User: What is the target, and where does the binder sit on it?

Model: It is an RNase H type-1 domain-containing protein from Rubroshorea leprosula, possibly just one domain of it. The site runs along a helix, a strand, and a loop leading into another helix.

User: The target sequence is: MEFISTSPYPTIVNSSLVSNNIKWDKPPEGYFKLNTDGSSLRTSGAAACGGLIRNSLGRWVVGFARNIGITSALGAEFWGVRDGLIMARNWGIQNIIVDMDSLIVFKLLSNYDSVNHPFHTMILECRELMAQIPHVRLHHIFREANQCADHLAAIGHTVTGFVCFVNCPQGLGLYLDADVRGIGFPRT

The starting binder, a nanobody numbered sequentially along its chain, is: QVQLQESGGGLVQPGGSLRLSCAASGSLSSLNIVGWYRQDPGKGRELVALINTKGKTYYAGSVKGRFTISRDNAKNTVYLEMSSLKPEDTAVYYCNALRLVNGILSGEFWGQGTQVTVSS

Predicted structure:
Amino acid sequence: MEFISTSPYPTIVNSSLVSNNIKWDKPPEGYFKLNTDGSSLRTSGAAACGGLIRNSLGRWVVGFARNIGITSALGAEFWGVRDGLIMARNWGIQNIIVDMDSLIVFKLLSNYDSVNHPFHTMILECRELMAQIPHVRLHHIFREANQCADHLAAIGHTVTGFVCFVNCPQGLGLYLDADVRGIGFPRT
Amino acid sequence: QVQLQESGGGLVQPGGSLRLSCAASGSLSSLNIVGWYRQDPGKGRELVALINTKGKTYYAGSVKGRFTISRDNAKNTVYLEMSSLKPEDTAVYYCNALRLVNGILSGEFWGQGTQVTVSS
């Protein structure tokens, strides 16, 4: 186990690899993996987020969904990362990989050095949360490897406020099984 | 204790319409989120549509504009109205309901499924 307490910034792991069959990858032993997603409806701006934490065997630890209110797709993505990092901290997780399918959010959380971005407050909050977790790695992934989080974000559109899933809802169970078995999907 | 019963599936030509029903044995108002899922043979279940107790809806991108979910609390029934059906809509359709208590999932219920086949 590596005890780098000042590593709030991600190590790029496999985000640059081209896959002919896109699949979710289990985190290495000793790590947990956070998958997050955000969704905003184009007509209204109604937004939601969702995410889940799994262990190195690909097993459910905890999940969440949130009805955010009105924000952009980018804002919803930041809310998902924020909620997921809060969840990871609250579960006492020391070693976490954060999967996100937004390249913009990945770049902003990795390399932010400007105070003029419209989401600068959210960026700084997410970075502060990452600093509270000893070992954080950020990954950019394709949306086809992020189906569990997408499902939870969809549920977020219809919940009131924030919902915690200590137990996996069975409607998500088939996506979880596909991820554990390494079932891949074509890039779309 | 809550049981969900689907009906309304069948064989339909491309471009056709069907209405699926999901009848709840208990009060529908106690089920915070009700939805429809579908499953192709050999694949996982795909979320199709959701509706909450206040009538707020969500649709998967593949069905938005063609499918409508609604609820009738007096009949304890949720409907999925499907129009402009395509062969790729062929699947077993399942009704699902979630009961939430203070923001925590406290119950999840499934129907037995109803087959929809879109074929010429």
């Amino acid at each position: 186990m590596e005890f780098i307490s000042t590593s709030p910034y991600p190590t790029i792991v496999n985000s640059s690899l081209v896959s002919n069959n896109i699949k979710w990858d289990k985190p290495p032993e000793g790590y947990f993996k956070l998958n997050t997603d955000g969704s905003s409806l184009r007509t209204s701006g109604a937004a939601a987020c969702g995410g889940l934490i799994r262990n190195s065997l690909g097993r459910w630890v905890v999940g969440f969904a949130r009805n955010i209110g009105i924000t952009s797709a980018l804002g919803a993505e930041f809310w998902g990362v924020r909620d997921g990092l809060i969840m990871a901290r609250n579960w006492g997780i020391q070693n976490i990989i954060v999967d996100m399918d937004s390249l913009i959010v990945f770049k902003l959380l990795s390399n932010y050095d400007s105070v003029n971005h419209p989401f600068h407050t959210m960026i700084l909050e997410c970075r502060e949360l990452m600093a509270q977790i000893p070992h954080v790695r950020l990954h950019h992934i394709f949306r086809e490897a992020n189906q569990c989080a997408d499902h939870l974000a969809a549920i977020g559109h219809t919940v009131t406020g924030f919902v915690c899933f200590v137990n996996c809802p069975q409607g998500l169970g088939l996506y979880l099984d596909a991820d554990v078995r390494g079932i891949g999907f074509p890039r779309t | 204790q809550v049981q969900l019963q689907e009906s309304g599936g069948g064989l339909v030509q491309p471009g056709g319409s069907l209405r699926l029903s999901c009848a709840a044995s208990g009060s529908l108002s106690s089920l915070n989120i009700v939805g429809w899922y579908r499953q192709d043979p050999g694949k996982g279940r795909e979320l199709v549509a959701l509706i909450n107790t206040k009538g707020k809806t969500y649709y998967a991108g593949s069905v938005k504009g063609r499918f409508t979910i609604s609820r009738d609390n007096a009949k304890n029934t949720v409907y999925l109205e499907m129009s402009s059906l395509k062969p790729e809509d062929t699947a077993v359709y399942y009704c699902n309901a979630l009961r939430l208590v203070n923001g925590i999932l406290s119950g999840e219920f499934w129907g037995q499924g109803t087959q929809v086949t879109v074929s010429s």

How should I read the results?

Model: All structures and effects here come from computational prediction and may not match real binding. Each design is built on, and compared with, the best so far, called the current lead.

User: The binder's Tyr58, in CDR2, rests against target Ala154 and His157. What does Tyr58→Glu do to affinity?

Model: It lowers predicted affinity sharply, and the model cannot place the binder with confidence. Glutamate probably fails to cover this helix face as a flat ring does, and puts a charge beside alanine's methyl group.

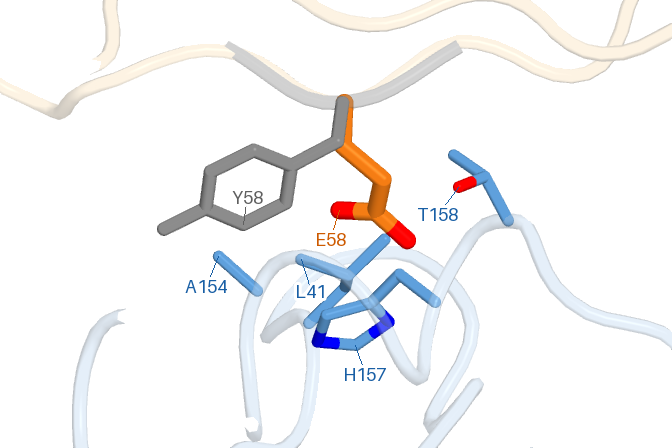
Tyr58→Glu near target Leu41, Ala154, His157 and Thr158, with the old side chain gray, the new one orange and the target's residues blue. Throughout, dashed lines are the polar contacts of just the one model drawn; the text follows the consensus of the predictions, so the two can differ.

User: In CDR3, Leu100 touches target Val163. Explain whether Leu100→Glu gains or loses affinity.

Model: It is predicted to lose a great deal, with no reliable bound arrangement. Burying a carboxylate against valine likely means shedding water without gaining a polar partner.

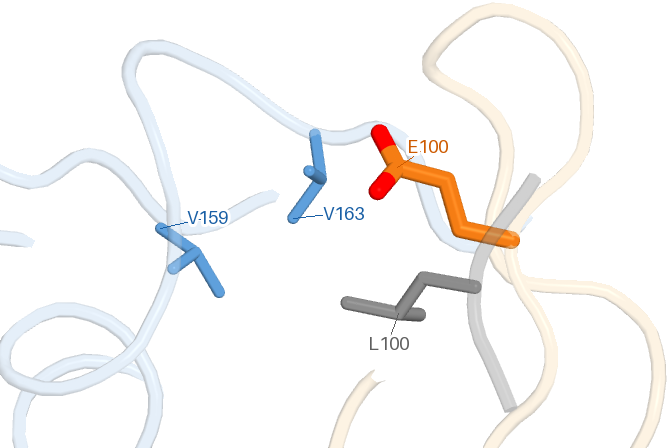
Leu100→Glu near target Val159 and Val163.

User: Ile33, in CDR1, lies against target Thr158 and Val159. Would Ile33→Arg, together with Leu100→His beside target Val163, bind better or worse than the current lead?

Model: Far worse, by prediction, and the binder's position becomes uncertain. Both swaps put polar groups into largely nonpolar contacts, but their effects cannot be separated.

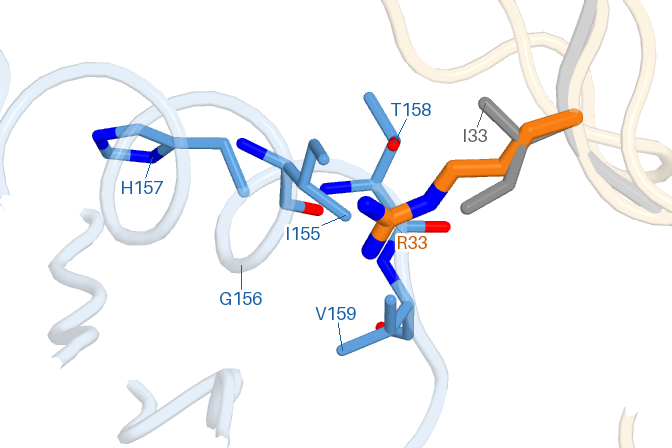
Ile33→Arg near target Ile155, His157, Thr158 and Val159.

User: Asn52, in CDR2, touches target Thr158 and hydrogen-bonds to its backbone. With Asn52→Leu, is binding tightened or loosened?

Model: Greatly loosened, by the look of the model, which finds no convincing fit. Leucine is similar in size but cannot make that hydrogen bond, so a compact polar group seems important here.

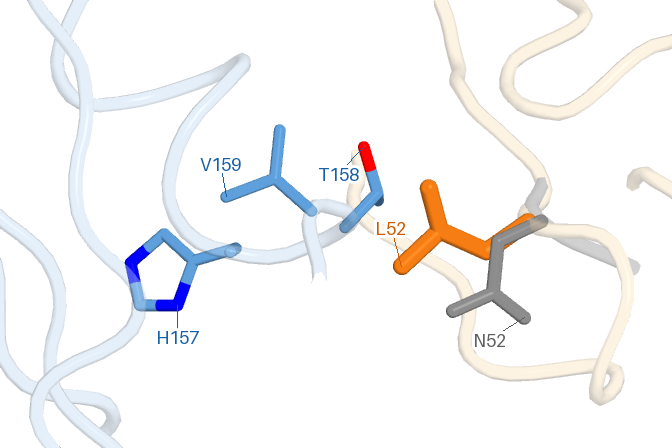
Asn52→Leu near target His157, Thr158 and Val159.

User: Val34, in CDR1, has no consistent target contact. Glu108, in CDR3, touches target Pro169 and Gln170 and hydrogen-bonds to the backbone of Gln170 and Gly171. Is the binder worse after Val34→Leu plus Glu108→Asp?

Model: No, it is predicted to bind better, and this design becomes the current lead. Leu34 still makes no lasting contact, while Asp108 keeps only the packing and backbone bond with target Gln170. The contacts do not explain the gain, and neither swap can be credited alone.

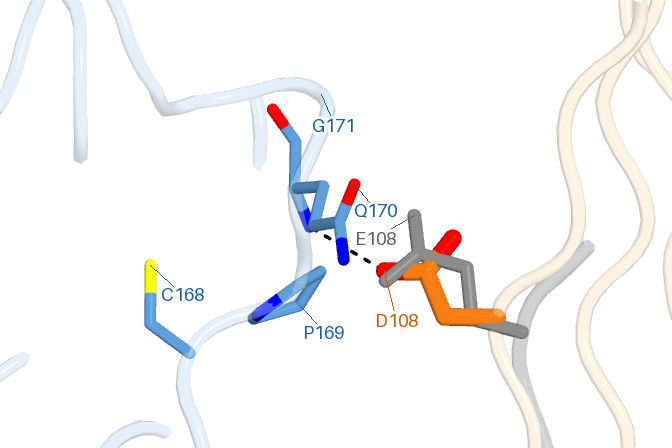
Glu108→Asp near target Cys168, Pro169, Gln170 and Gly171.

User: Back at Tyr58, against target Ala154 and His157, what does Tyr58→Trp do to affinity?

Model: It raises predicted affinity, so Trp58 joins the current lead. Tryptophan meets the same target residues, and its broader ring probably covers them more fully while staying uncharged, unlike glutamate.

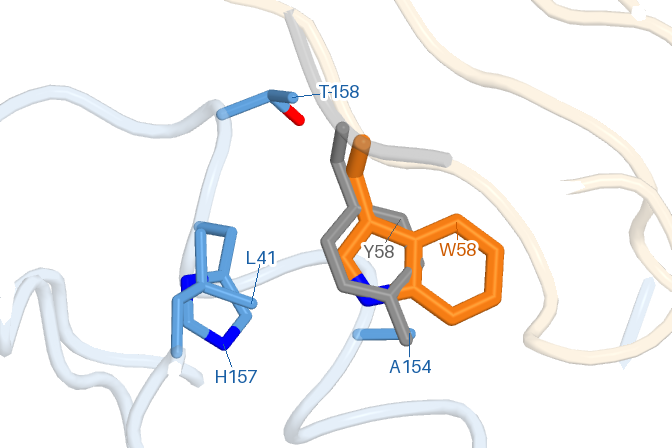
Tyr58→Trp near target Leu41, Ala154, His157 and Thr158.

User: Asp108 touches target Gln170 and bonds to its backbone. Explain whether Asp108→Thr gains or loses affinity.

Model: The model expects a large loss and gives no dependable placement. Target Gln170 starts a helix, where exposed backbone NH groups often welcome a negative charge. Aspartate and glutamate supply one, whereas threonine does not.

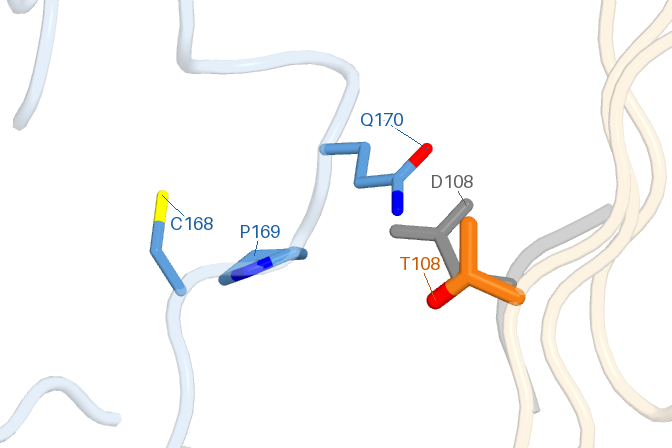
Asp108→Thr near target Cys168, Pro169 and Gln170.

User: At that same contact with target Gln170, would Asp108→Asn bind better or worse?

Model: Much worse in the prediction, again without a trustworthy fit. Asparagine has nearly the shape of aspartate but is neutral, which suggests that the carboxylate itself matters.

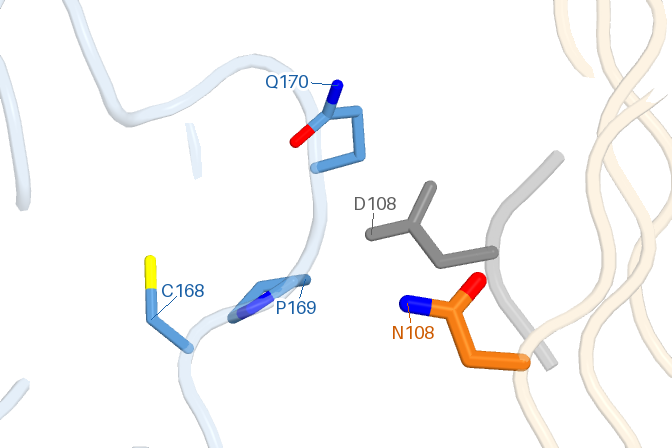
Asp108→Asn near target Cys168, Pro169 and Gln170.

User: Leu100 still rests on target Val163. With Leu100→Phe, is binding tightened or loosened?

Model: Tightened, according to the model, and Phe100 is carried forward. The ring keeps target Val163 and reaches Phe165, while the binder's Leu105 gains a backbone-to-backbone hydrogen bond with target Cys164. A larger hydrophobic group probably fills this patch and helps CDR3 settle along the strand.

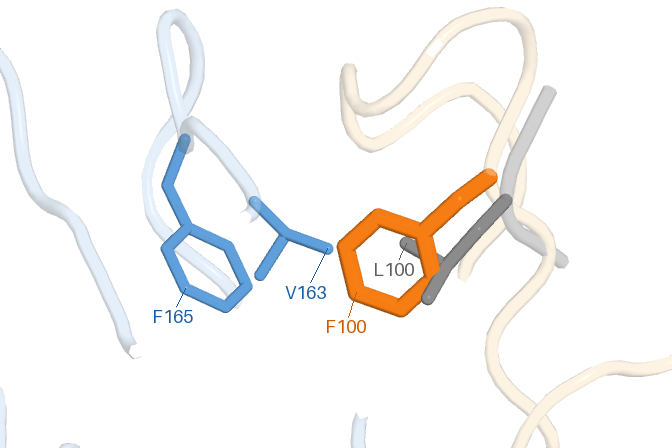
Leu100→Phe near target Val163 and Phe165.

User: Besides that backbone bond, Leu105 nestles against target Phe165 and Pro169. Is the binder worse after Leu105→Arg?

Model: Yes, it is predicted to bind far worse, with no clear docking position. The target's phenylalanine and proline form a greasy surface that likely suits leucine better than a long, charged side chain.

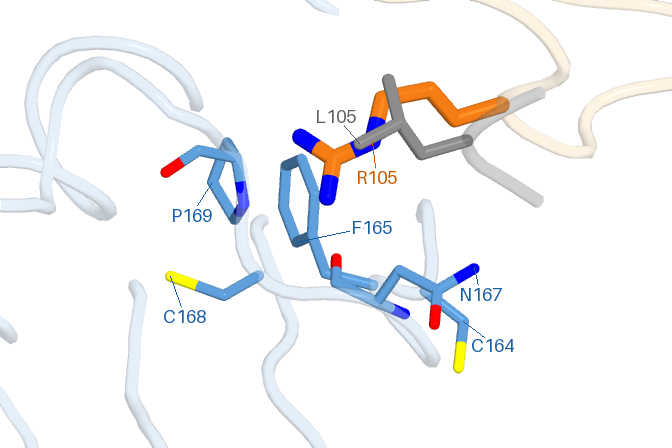
Leu105→Arg near target Cys164, Phe165, Asn167, Cys168 and Pro169.

User: Returning to Asp108 and its backbone bond with target Gln170, what does Asp108→Gln do to affinity?

Model: It lowers computed affinity steeply. Yet Gln108 hydrogen-bonds to the backbone of target Cys168 and Gln170 and touches Pro169 and Gln170. These added contacts apparently cannot make up for the missing charge.

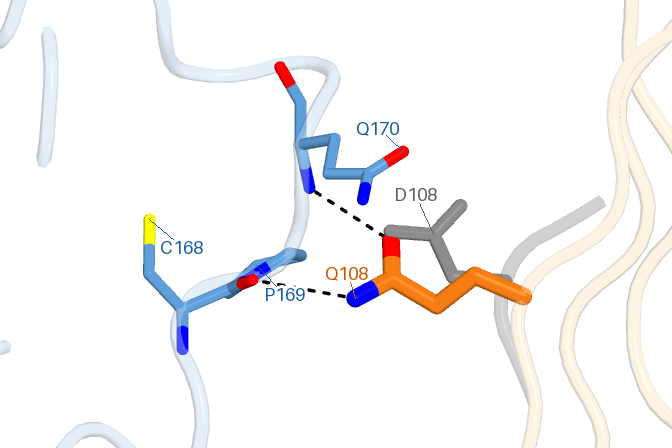
Asp108→Gln near target Cys168, Pro169 and Gln170.

User: Explain whether Asp108→Ser, also facing target Gln170, gains or loses affinity.

Model: It loses heavily in the model, and the complex is poorly defined. Serine is small and can hydrogen-bond, but like threonine, asparagine and glutamine it is neutral, consistent with a need for an acidic group.

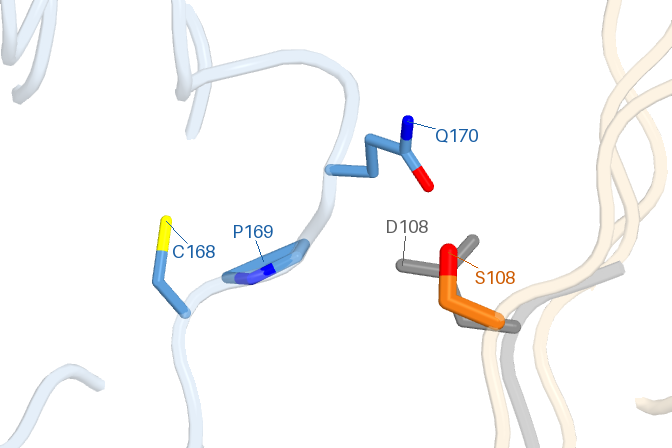
Asp108→Ser near target Cys168, Pro169 and Gln170.

User: Leu50, in CDR2, presses against target Ile155 and Thr158. Would Leu50→Asp bind better or worse?

Model: It is expected to bind far worse, and no credible placement emerges. Aspartate probably removes hydrophobic packing and strands a charge against the target's isoleucine.

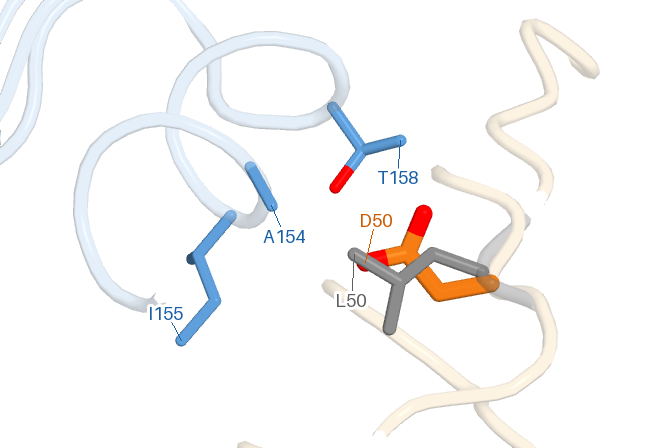
Leu50→Asp near target Ala154, Ile155 and Thr158.

User: Gly103, in CDR3, shares a backbone-to-backbone hydrogen bond with target Cys164. With Gly103→Ser, is binding tightened or loosened?

Model: Seemingly neither, as predicted binding is about the same, so the current lead keeps glycine. Ser103 preserves that bond and adds one to the backbone of target Phe162. The new bond may merely replace one that serine would make with water.

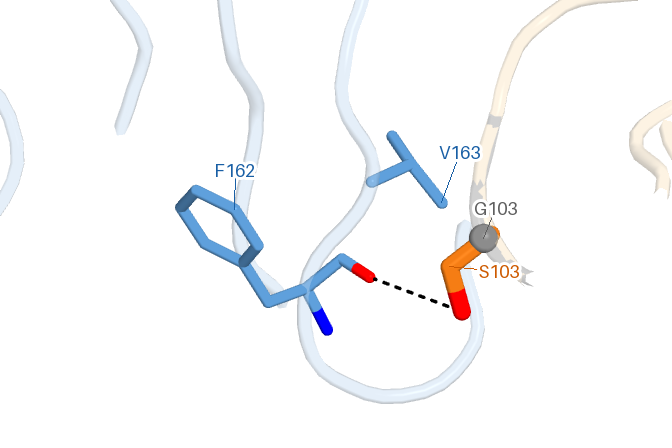
Gly103→Ser near target Phe162 and Val163.

User: Asn52 still touches target Thr158 and bonds to its backbone. Is the binder worse after Asn52→Arg?

Model: Yes, its modelled binding is much weaker. Arg52 still touches target Thr158, but trades that backbone bond for bonds to the Val159 backbone and to Thr160. As with leucine, the original bond is gone, suggesting that asparagine's short reach and precise geometry matter.

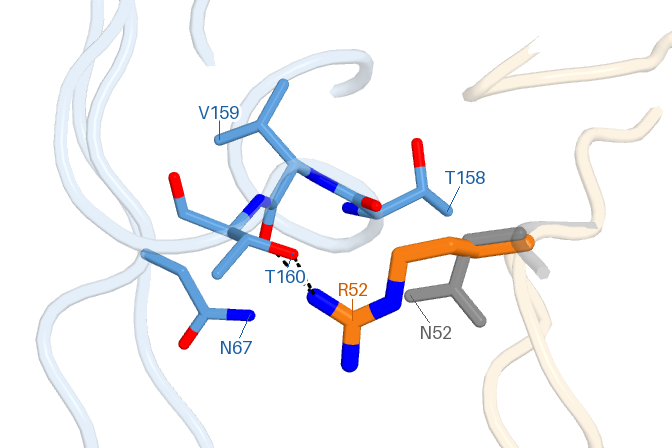
Asn52→Arg near target Asn67, Thr158, Val159 and Thr160.

User: Thr57, in CDR2, only grazes target Thr158, while Phe100 covers target Val163 and Phe165. What does Thr57→Asp with Phe100→Gln do to affinity?

Model: The pair greatly lowers predicted affinity. Asp57 has no persistent contact. Gln100 keeps target Val163 and bonds to the Thr160 backbone, but loses Phe165. Lost hydrophobic cover would fit the other results at position 100, though either swap could be responsible.

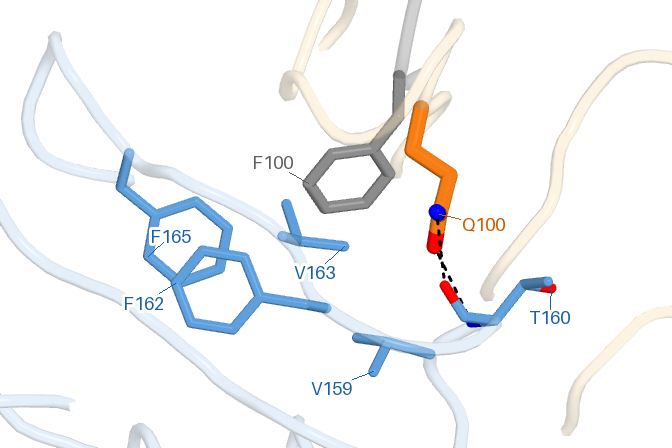
Phe100→Gln near target Val159, Thr160, Phe162, Val163 and Phe165.

User: Trp58 lies against target Ala154 and His157. Explain whether Trp58→Ile gains or loses affinity.

Model: It loses predicted affinity, though not drastically. Ile58 keeps target His157 and picks up Leu41 and Thr158, but leaves Ala154. The binder's Lys56 now touches target His157, and its Ile33 loses target Val159. The interface seems to shift without a broad ring, so hydrophobicity alone is probably not enough.

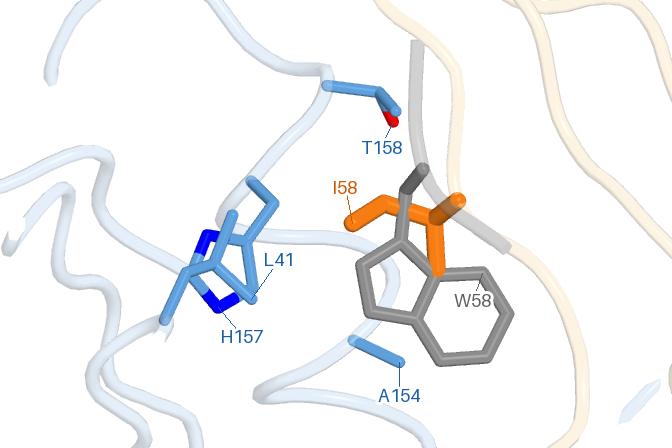
Trp58→Ile near target Leu41, Ala154, His157 and Thr158.

User: Which design comes out best overall?

Model: The one carrying Val34→Leu, Tyr58→Trp, Leu100→Phe and Glu108→Asp. It is predicted to bind far better than the starting nanobody, with a confidently modelled interface.

Its sequence is: QVQLQESGGGLVQPGGSLRLSCAASGSLSSLNILGWYRQDPGKGRELVALINTKGKTWYAGSVKGRFTISRDNAKNTVYLEMSSLKPEDTAVYYCNALRFVNGILSGDFWGQGTQVTVSS

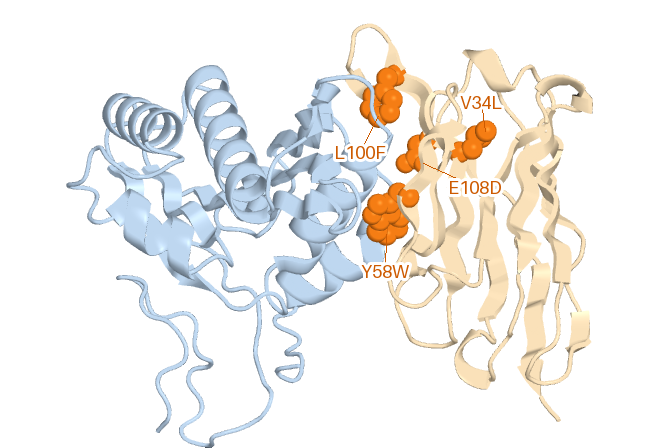
The whole final complex, with the target pale blue, the binder pale orange and the side chains that differ from the start as orange spheres.

User: What does this target want from a binder?

Model: Along the target helix, the predictions favor a broad aromatic at binder position 58, ideally tryptophan, over Ala154 and His157. They also favor leucine at 50 against target Ile155, and asparagine at 52 bonding to the target's Thr158 backbone. The binder's Ile33 covers target Thr158 and Val159, though it is never swapped alone.

Along the strand and loop, they favor phenylalanine at 100 and leucine at 105 over target Val163, Phe165 and Pro169. Binder positions 103 and 105 pair with the target's Cys164 backbone, and 103 accepts glycine or serine. Position 108 appears to need an acidic side chain at target Gln170, with aspartate in the best design. In the binder's framework, Tyr37 and Leu47 meet target His151 and Trp110 meets target Gln170 and Gly171, but none is varied.

The predictions argue against putting charges on the hydrophobic patches, neutralizing position 108, or giving up the original packing and backbone bonds for extra hydrogen bonds elsewhere.